Biochemist: The target is an archaeal thioredoxin: MSSPEATSAPIHVESSDHLDELITDHEVVLVDYHAEWCGPCKMLEPTVEEIAEETDAVVAKVDIDELQELARSQQIRSVPTLQFYAHGEQLKEVIGVQSKEDLVDIIDAAA

The starting binder is a nanobody: EVQLVESGGGLVQPGGSLTLSCAASGFTSRIYLTAWYRQAPGKKRELVAGIYYDGSASYADSVKGRFTISRDNAKNSVYLQMNSLRAEDTAVYYCAAYLLEPDGIGMKMYWGQGTLVTVSS

Modelled complex:
Amino acid sequence: MSSPEATSAPIHVESSDHLDELITDHEVVLVDYHAEWCGPCKMLEPTVEEIAEETDAVVAKVDIDELQELARSQQIRSVPTLQFYAHGEQLKEVIGVQSKEDLVDIIDAAA
Amino acid sequence: EVQLVESGGGLVQPGGSLTLSCAASGFTSRIYLTAWYRQAPGKKRELVAGIYYDGSASYADSVKGRFTISRDNAKNSVYLQMNSLRAEDTAVYYCAAYLLEPDGIGMKMYWGQGTLVTVSS
Repeated sequence: MSSPEATSAPIHVESSDHLDELITDHEVVLVDYHAEWCGPCKMLEPTVEEIAEETDAVVAKVDIDELQELARSQQIRSVPTLQFYAHGEQLKEVIGVQSKEDLVDIIDAAA
Repeated sequence: EVQLVESGGGLVQPGGSLTLSCAASGFTSRIYLTAWYRQAPGKKRELVAGIYYDGSASYADSVKGRFTISRDNAKNSVYLQMNSLRAEDTAVYYCAAYLLEPDGIGMKMYWGQGTLVTVSS
């Protein structure tokens, strides 16, 4: 039995520069602003993991407590906040828990 | 109008205890989560403990067993009992409150001004 290939998974963003690189280098990026204390963010985790595995979108997770200046500059006042980028441009921002179907629809429309 | 006021900080020796309080006012809806954060000099702000509207609580691993969060609804206040304090607990402690947005799909964040805790011999 051959070893499985590594599955695509959400990327932990380490800096504002790291996020900029992801947005620039990939056609569709879903940015998930979240926090450790945020129960709804934890409930959303399986959904964004499936999106990273099942679609061509890159999922970038930004912990607003780790990257406080980035969260402030993006005016993140609520969690979870999801931002969709296509070809380096922000297309849409949605706030709160969303269904996988709704998120995939946005990703498919962006492609 | 929305206001969170922390109190109870001070100087304490290692092994000692302090109780922090966070008094909330000006809120027009139920607070979903009240949380304590701390920020040590040169460090990022970190979550310490939180208490949800249903009374359930969570704690950072670094403080489990030593800190207890509690709520007094009559006083609109949340408390952080800190026991067995260590030098690494030295930080400015901030209270944060999270309210559901009017549409119910996200949580808006509010912050207090902070209270200093120093643990030193």

Where do they meet?

Structural biologist: Around the target's Trp37, Cys38 and Pro40, and along its loops at 77–80 and 96–97. Numbering runs sequentially along each chain, without an antibody scheme. The nanobody's CDR3 lies along those loops, several of its side chains surround target Trp37, and its framework hydrogen-bonds to target Trp37, Asp65, Glu66 and Gln68. However plausible, all the structures and binding effects here are computed, not measured.

Biochemist: Does changing the binder's isoleucine 105 to leucine and methionine 109 to valine favour binding?

Structural biologist: The pair is predicted to disfavour it, so the starting design remains our template. In CDR3, Ile105 rests against target Gly96, while Met109 contacts target Trp37, Ile64, Ile76, Arg77 and Ser78. The mutant has no reliable modelled placement, and neither mutation can be blamed alone.

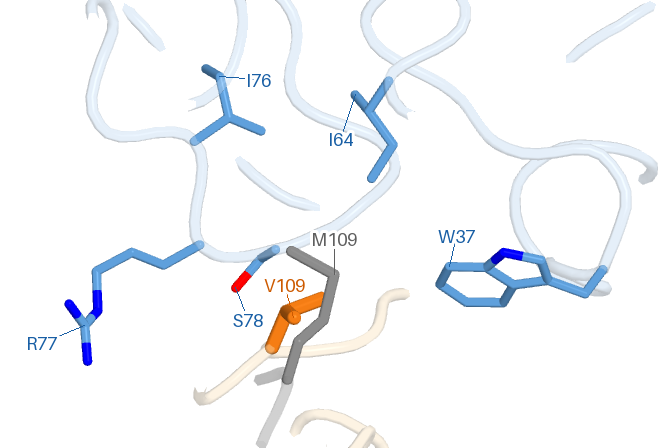
Methionine 109 to valine, with the old side chain in gray, the new in orange, and target Trp37, Ile64, Ile76, Arg77 and Ser78 in blue. Only one of the repeated predictions is pictured each time, with dashes for its possible hydrogen bonds; the text counts only contacts that most of the models share.

Biochemist: Take methionine 107 to leucine: better binder, worse or equivalent?

Structural biologist: Better, by prediction, and it becomes the template. This CDR3 residue keeps its backbone hydrogen bond to target Val79 and its packing against Cys38 and Pro40, and now reaches Trp37 too. Branched leucine may fit that nonpolar patch more snugly than flexible methionine.

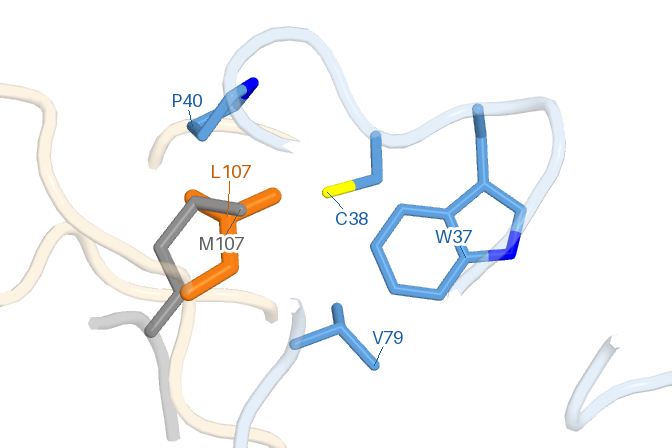
Methionine 107 to leucine, beside target Trp37, Cys38, Pro40 and Val79.

Biochemist: Is isoleucine 105 to threonine a gain-of-affinity mutation?

Structural biologist: Yes, predicted affinity improves, and threonine is carried forward. In the current template, Ile105 makes a backbone hydrogen bond with target Val97. Threonine retains it and adds packing against Gly96 and Val97, perhaps because a smaller branched side chain lets the loops settle together.

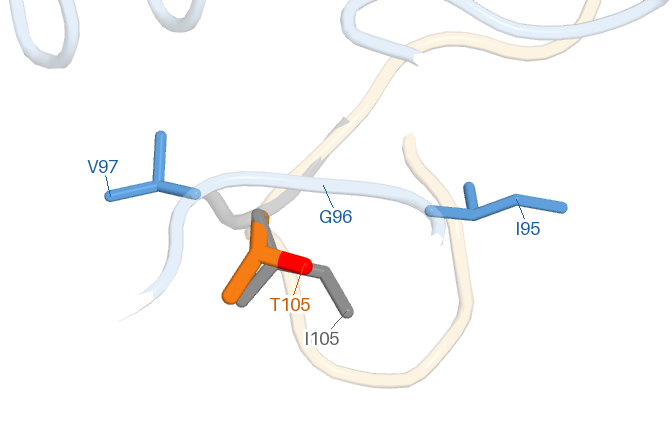
Isoleucine 105 to threonine, beside target Ile95, Gly96 and Val97.

Biochemist: Does returning leucine 107 to methionine count as a gain of binding?

Structural biologist: No, the computed loss is large, so leucine stays. Here both residues touch target Trp37, Cys38 and Pro40 and bond to Val79, and binder Met109 even gains contact with target Ser78. The contacts don't explain the loss.

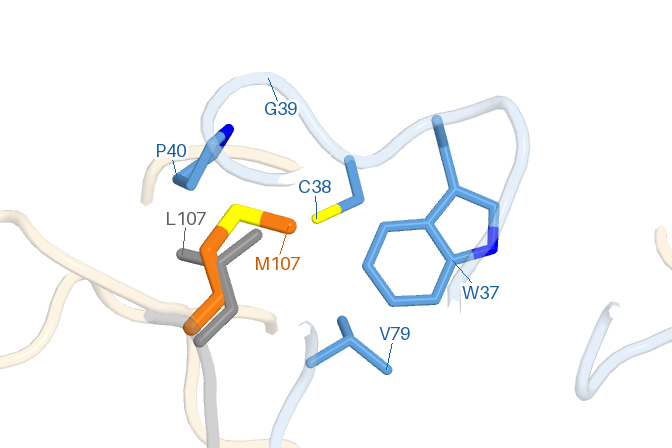
Leucine 107 to methionine, with target Trp37, Cys38, Gly39, Pro40 and Val79.

Biochemist: Is leucine 107 to tyrosine likely to reinforce the interaction?

Structural biologist: No, it is predicted to undermine it severely, and the template stands. Tyrosine keeps the backbone bond to target Val79 and the contact with Pro40, but loses Trp37 and Cys38. Binder Met109 again picks up target Ser78, without compensating. The ring is probably too bulky to sit where leucine does.

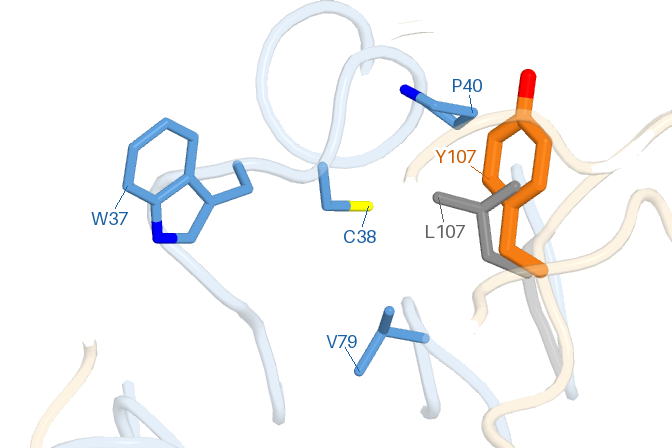
Leucine 107 to tyrosine, with target Trp37, Cys38, Pro40 and Val79.

Biochemist: After methionine 109 to glycine, does the binder attach better?

Structural biologist: Yes, it is expected to, and this mutant is the new template. Packing against target Trp37, Ile64, Ile76 and Arg77 disappears, while the backbone hydrogen bond to Arg77 survives. Lost contacts can't by themselves explain a gain. Possibly glycine relieves crowding or permits a more comfortable backbone conformation.

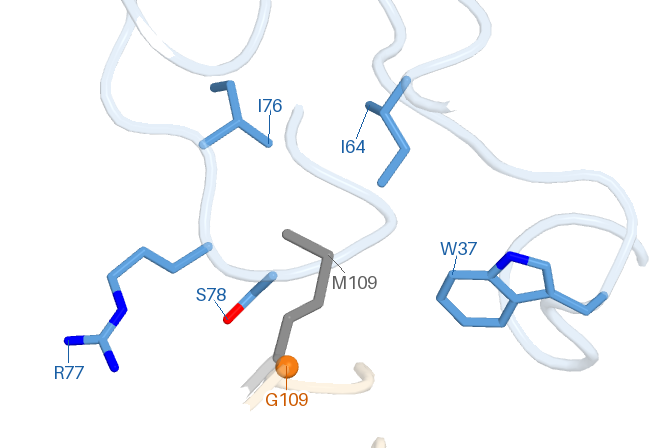
Methionine 109 to glycine, near target Trp37, Ile64, Ile76, Arg77 and Ser78.

Biochemist: Does tyrosine 98 to glutamate favour or disfavour binding?

Structural biologist: It strongly disfavours predicted binding, so tyrosine is kept. Tyr98, in CDR3, lies against target Trp37, and with glutamate the binder cannot be placed with confidence. Exchanging an aromatic ring for a charge beside that largely nonpolar indole is a likely cause.

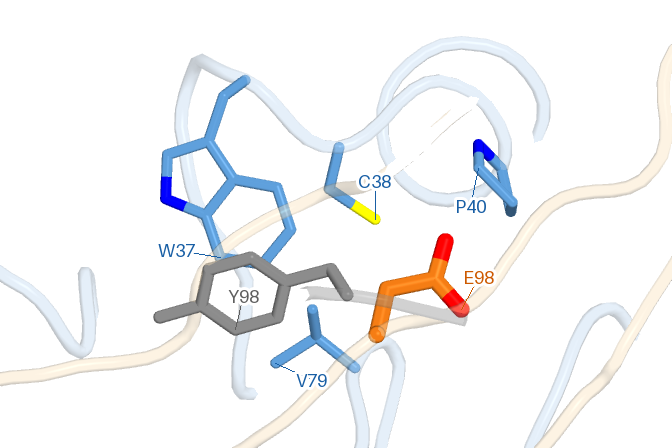
Tyrosine 98 to glutamate, with target Trp37, Cys38, Pro40 and Val79.

Biochemist: How do you rate serine 58 to leucine together with glutamate 101 to threonine?

Structural biologist: As a better predicted binder, and both mutations join the template. In CDR2, Ser58 has no consistent contact, whereas leucine grazes target Trp37. In CDR3, Glu101 hydrogen-bonds to target Ser78, whereas threonine only brushes Ile95. That bond appears dispensable, but such faint new contacts hardly explain the gain, and neither mutation can take sole credit.

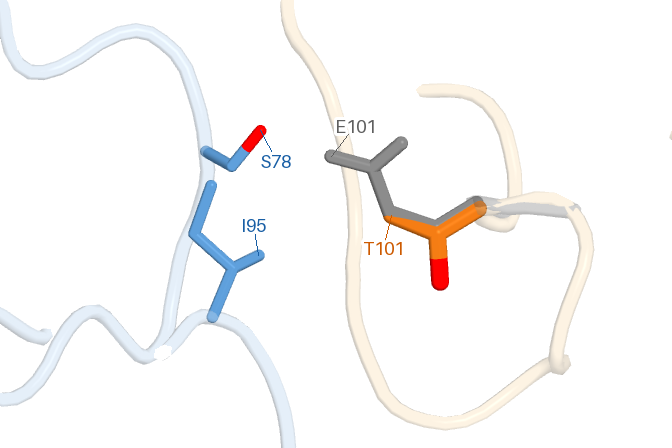
Glutamate 101 to threonine, near target Ser78 and Ile95.

Biochemist: Does leucine 107 to phenylalanine raise affinity?

Structural biologist: No, computed affinity falls sharply, and leucine remains. Leucine fits against target Trp37, Cys38 and Pro40, but the mutant yields no dependable complex. Since phenylalanine lacks tyrosine's hydroxyl and also fares badly, the ring itself seems to be the problem.

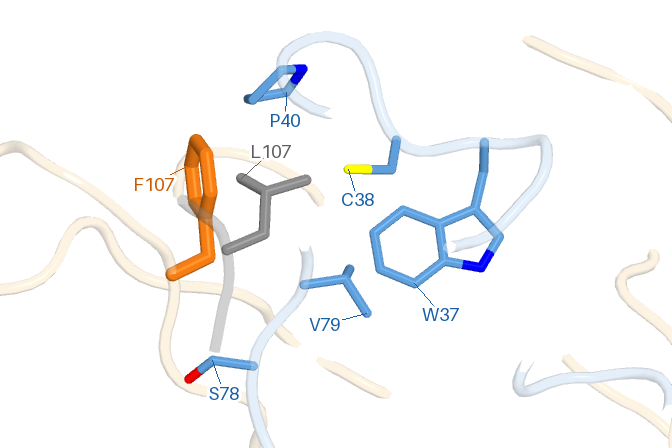
Leucine 107 to phenylalanine, with target Trp37, Cys38, Pro40, Ser78 and Val79.

Biochemist: Should lysine 108 to asparagine be considered a gain-of-binding mutant?

Structural biologist: No, it is predicted to be neutral, so the template keeps lysine. This CDR3 lysine only skims target Arg77 and Ser78. Asparagine hydrogen-bonds to Ser78, and binder Leu107 gains packing against target Val79. The new bond may merely replace one with water.

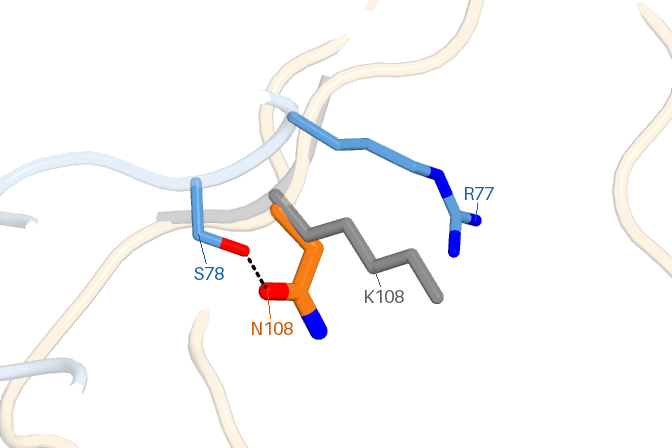
Lysine 108 to asparagine, beside target Arg77 and Ser78.

Biochemist: Would tyrosine 52 to glutamate reinforce the interaction?

Structural biologist: No, the modelled interaction is much weaker, and the mutation is dropped. Tyr52, in CDR2, hydrogen-bonds to the backbone of target Trp37, while glutamate finds no lasting contact. It is shorter and, when charged, cannot donate a hydrogen bond, either of which could matter.

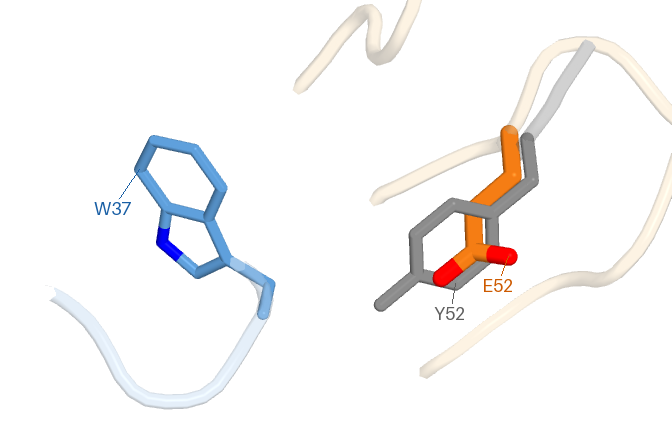
Tyrosine 52 to glutamate, beside target Trp37.

Biochemist: With leucine 107 to glutamine, does the binder attach better than before?

Structural biologist: No, far less well in the prediction, so the template is unchanged. No trustworthy binding arrangement emerges. Glutamine is near leucine in size, but its polar amide presumably suits the patch formed by target Trp37, Cys38 and Pro40 poorly.

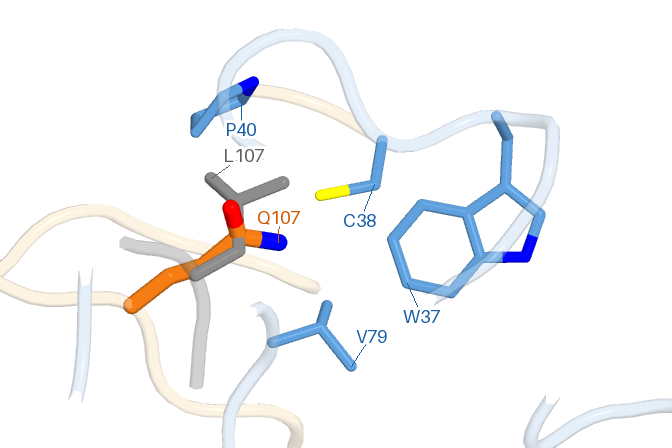
Leucine 107 to glutamine, with the mutant laid onto the template's pose near target Trp37, Cys38, Pro40 and Val79.

Biochemist: Is binding favoured by leucine 33 to phenylalanine plus tyrosine 98 to histidine?

Structural biologist: It is neither favoured nor disfavoured in the model, and neither mutation is adopted. Position 33, in CDR1, and position 98 both lean on target Trp37 before and after. Histidine may preserve the flat ring surface that glutamate cannot offer.

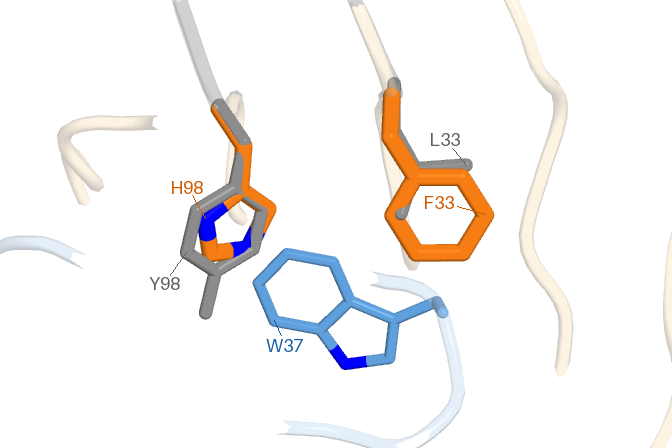
Leucine 33 to phenylalanine and tyrosine 98 to histidine, around target Trp37.

Biochemist: And leucine 33 to phenylalanine alone: better, worse or equivalent?

Structural biologist: Equivalent, as computed, so leucine stays. Either hydrophobic side chain contacts target Trp37, with no evident benefit from extra bulk. This also suggests that histidine at 98 is roughly neutral, at least alongside Phe33.

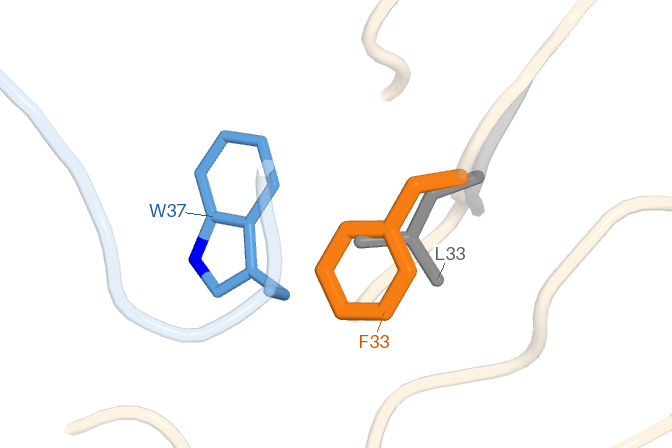
Leucine 33 to phenylalanine, beside target Trp37.

Biochemist: Is lysine 108 to glutamate a gain-of-affinity mutation?

Structural biologist: No, predicted affinity is about the same, and lysine is retained. Both residues make only glancing contact with target Arg77 and Ser78. A negative charge near arginine might look attractive, but this side chain seems too loosely engaged for its charge to matter.

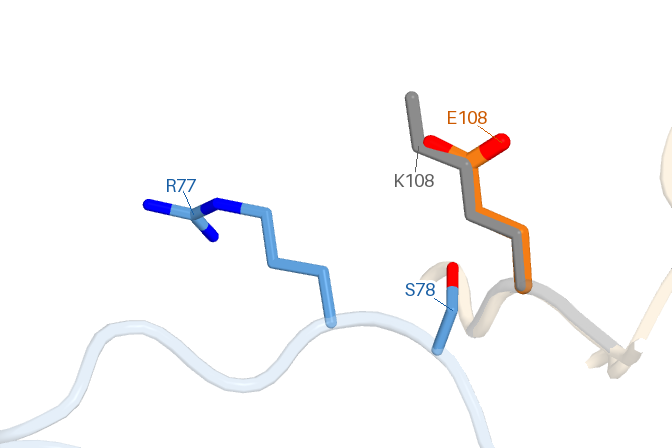
Lysine 108 to glutamate, beside target Arg77 and Ser78.

Biochemist: Does a mutant combining tyrosine 98 to leucine and leucine 107 to methionine gain binding?

Structural biologist: No, it is predicted to lose a great deal, and the template stands. Both original residues touch target Trp37, and the mutant's position on the target is uncertain. Methionine at 107 is already costly alone in an earlier template, so we can't judge leucine at 98 from this.

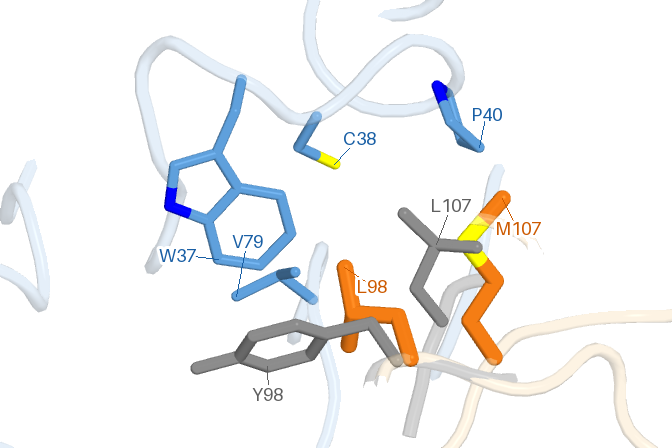
Tyrosine 98 to leucine and leucine 107 to methionine, laid onto the template's pose near target Trp37, Cys38, Pro40 and Val79.

Biochemist: Is the interaction likely to be reinforced by glycine 106 to methionine?

Structural biologist: No, it is expected to be greatly undermined, so glycine stays. Gly106, in CDR3, lightly touches target Pro40, Val79, Pro80 and Gly96. With methionine the pose shifts, and residue 106 assumes Leu107's role, contacting target Trp37, Cys38 and Pro40 and bonding to Val79. Binder Leu107 loses target Trp37, and binder Thr105 loses both its bond and its packing with target Val97.

New contacts from binder Leu58, Thr105 and Lys108, to target Trp37, Ile95 and Arg77 respectively, don't compensate. The loop appears to slip out of register by one residue.

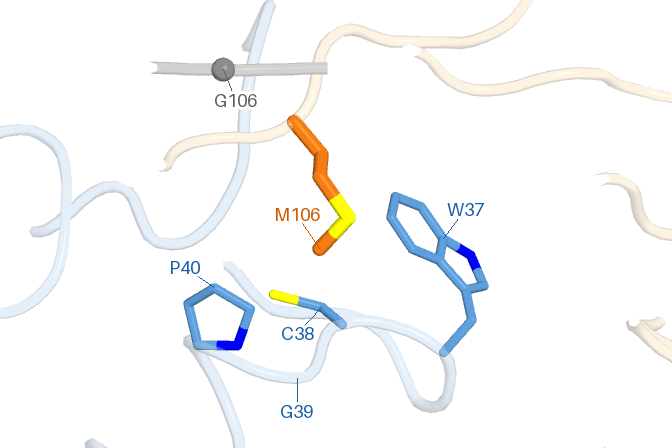
Glycine 106 to methionine, with the old binder laid onto the new pose near target Trp37, Cys38, Gly39 and Pro40.

Biochemist: After tyrosine 52 to arginine and glycine 109 to alanine, does the binder attach better?

Structural biologist: No, modelled attachment is far poorer, and neither is kept. The template's Tyr52 and Gly109 bond to the backbone of target Trp37 and Arg77 respectively, whereas the mutant has no convincing placement. Arginine might disrupt the first bond, or alanine might constrain the loop, but their effects can't be separated.

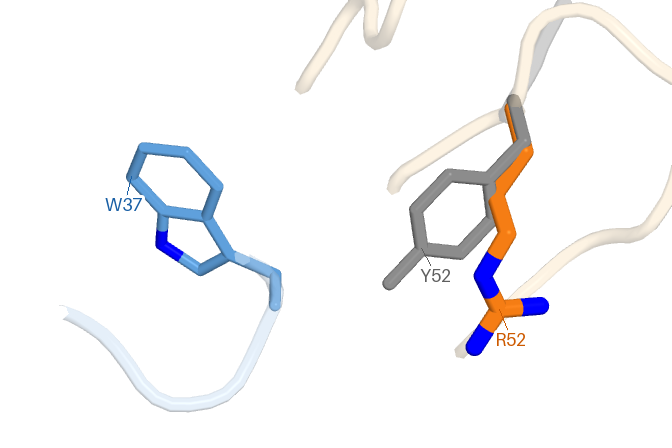
Tyrosine 52 to arginine, with the mutant laid onto the template's pose beside target Trp37.

Biochemist: Which design comes out best overall?

Structural biologist: The one carrying serine 58 to leucine, glutamate 101 to threonine, isoleucine 105 to threonine, methionine 107 to leucine and methionine 109 to glycine. It is predicted to bind far better than the start, with a confidently modelled interface.

Its sequence is: EVQLVESGGGLVQPGGSLTLSCAASGFTSRIYLTAWYRQAPGKKRELVAGIYYDGSALYADSVKGRFTISRDNAKNSVYLQMNSLRAEDTAVYYCAAYLLTPDGTGLKGYWGQGTLVTVSS

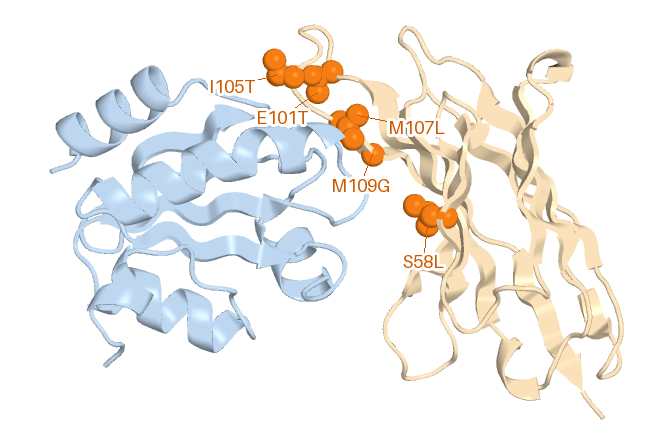
The whole final complex, with the target in pale blue, the binder in pale orange, and side chains that differ from the start as orange spheres.

Biochemist: So what does this target want from a binder?

Structural biologist: The predictions favour nonpolar or ring-bearing side chains around target Trp37: leucine or phenylalanine at binder position 33, tyrosine or perhaps histidine at 98, and tyrosine at 52 to bond with its backbone. At 107 they favour leucine, which covers target Trp37, Cys38 and Pro40 and outperforms the flexible, aromatic and polar alternatives tried.

They also favour a CDR3 held by backbone hydrogen bonds, from binder Thr105, Leu107 and Gly109 to target Val97, Val79 and Arg77, with small residues at 105, 106 and 109. Around this core, binder Tyr32 bonds to target Gly39, and framework Tyr37, Lys44 and Arg45 bond to target Asp65, Glu66 and Gln68, though no mutant tests those.

The predictions argue against glutamate at 52 or 98, bulk at 106, and replacing Leu107. Position 108 tolerates different polar side chains without benefit. Fit and backbone alignment seem to count for more here than simply adding contacts.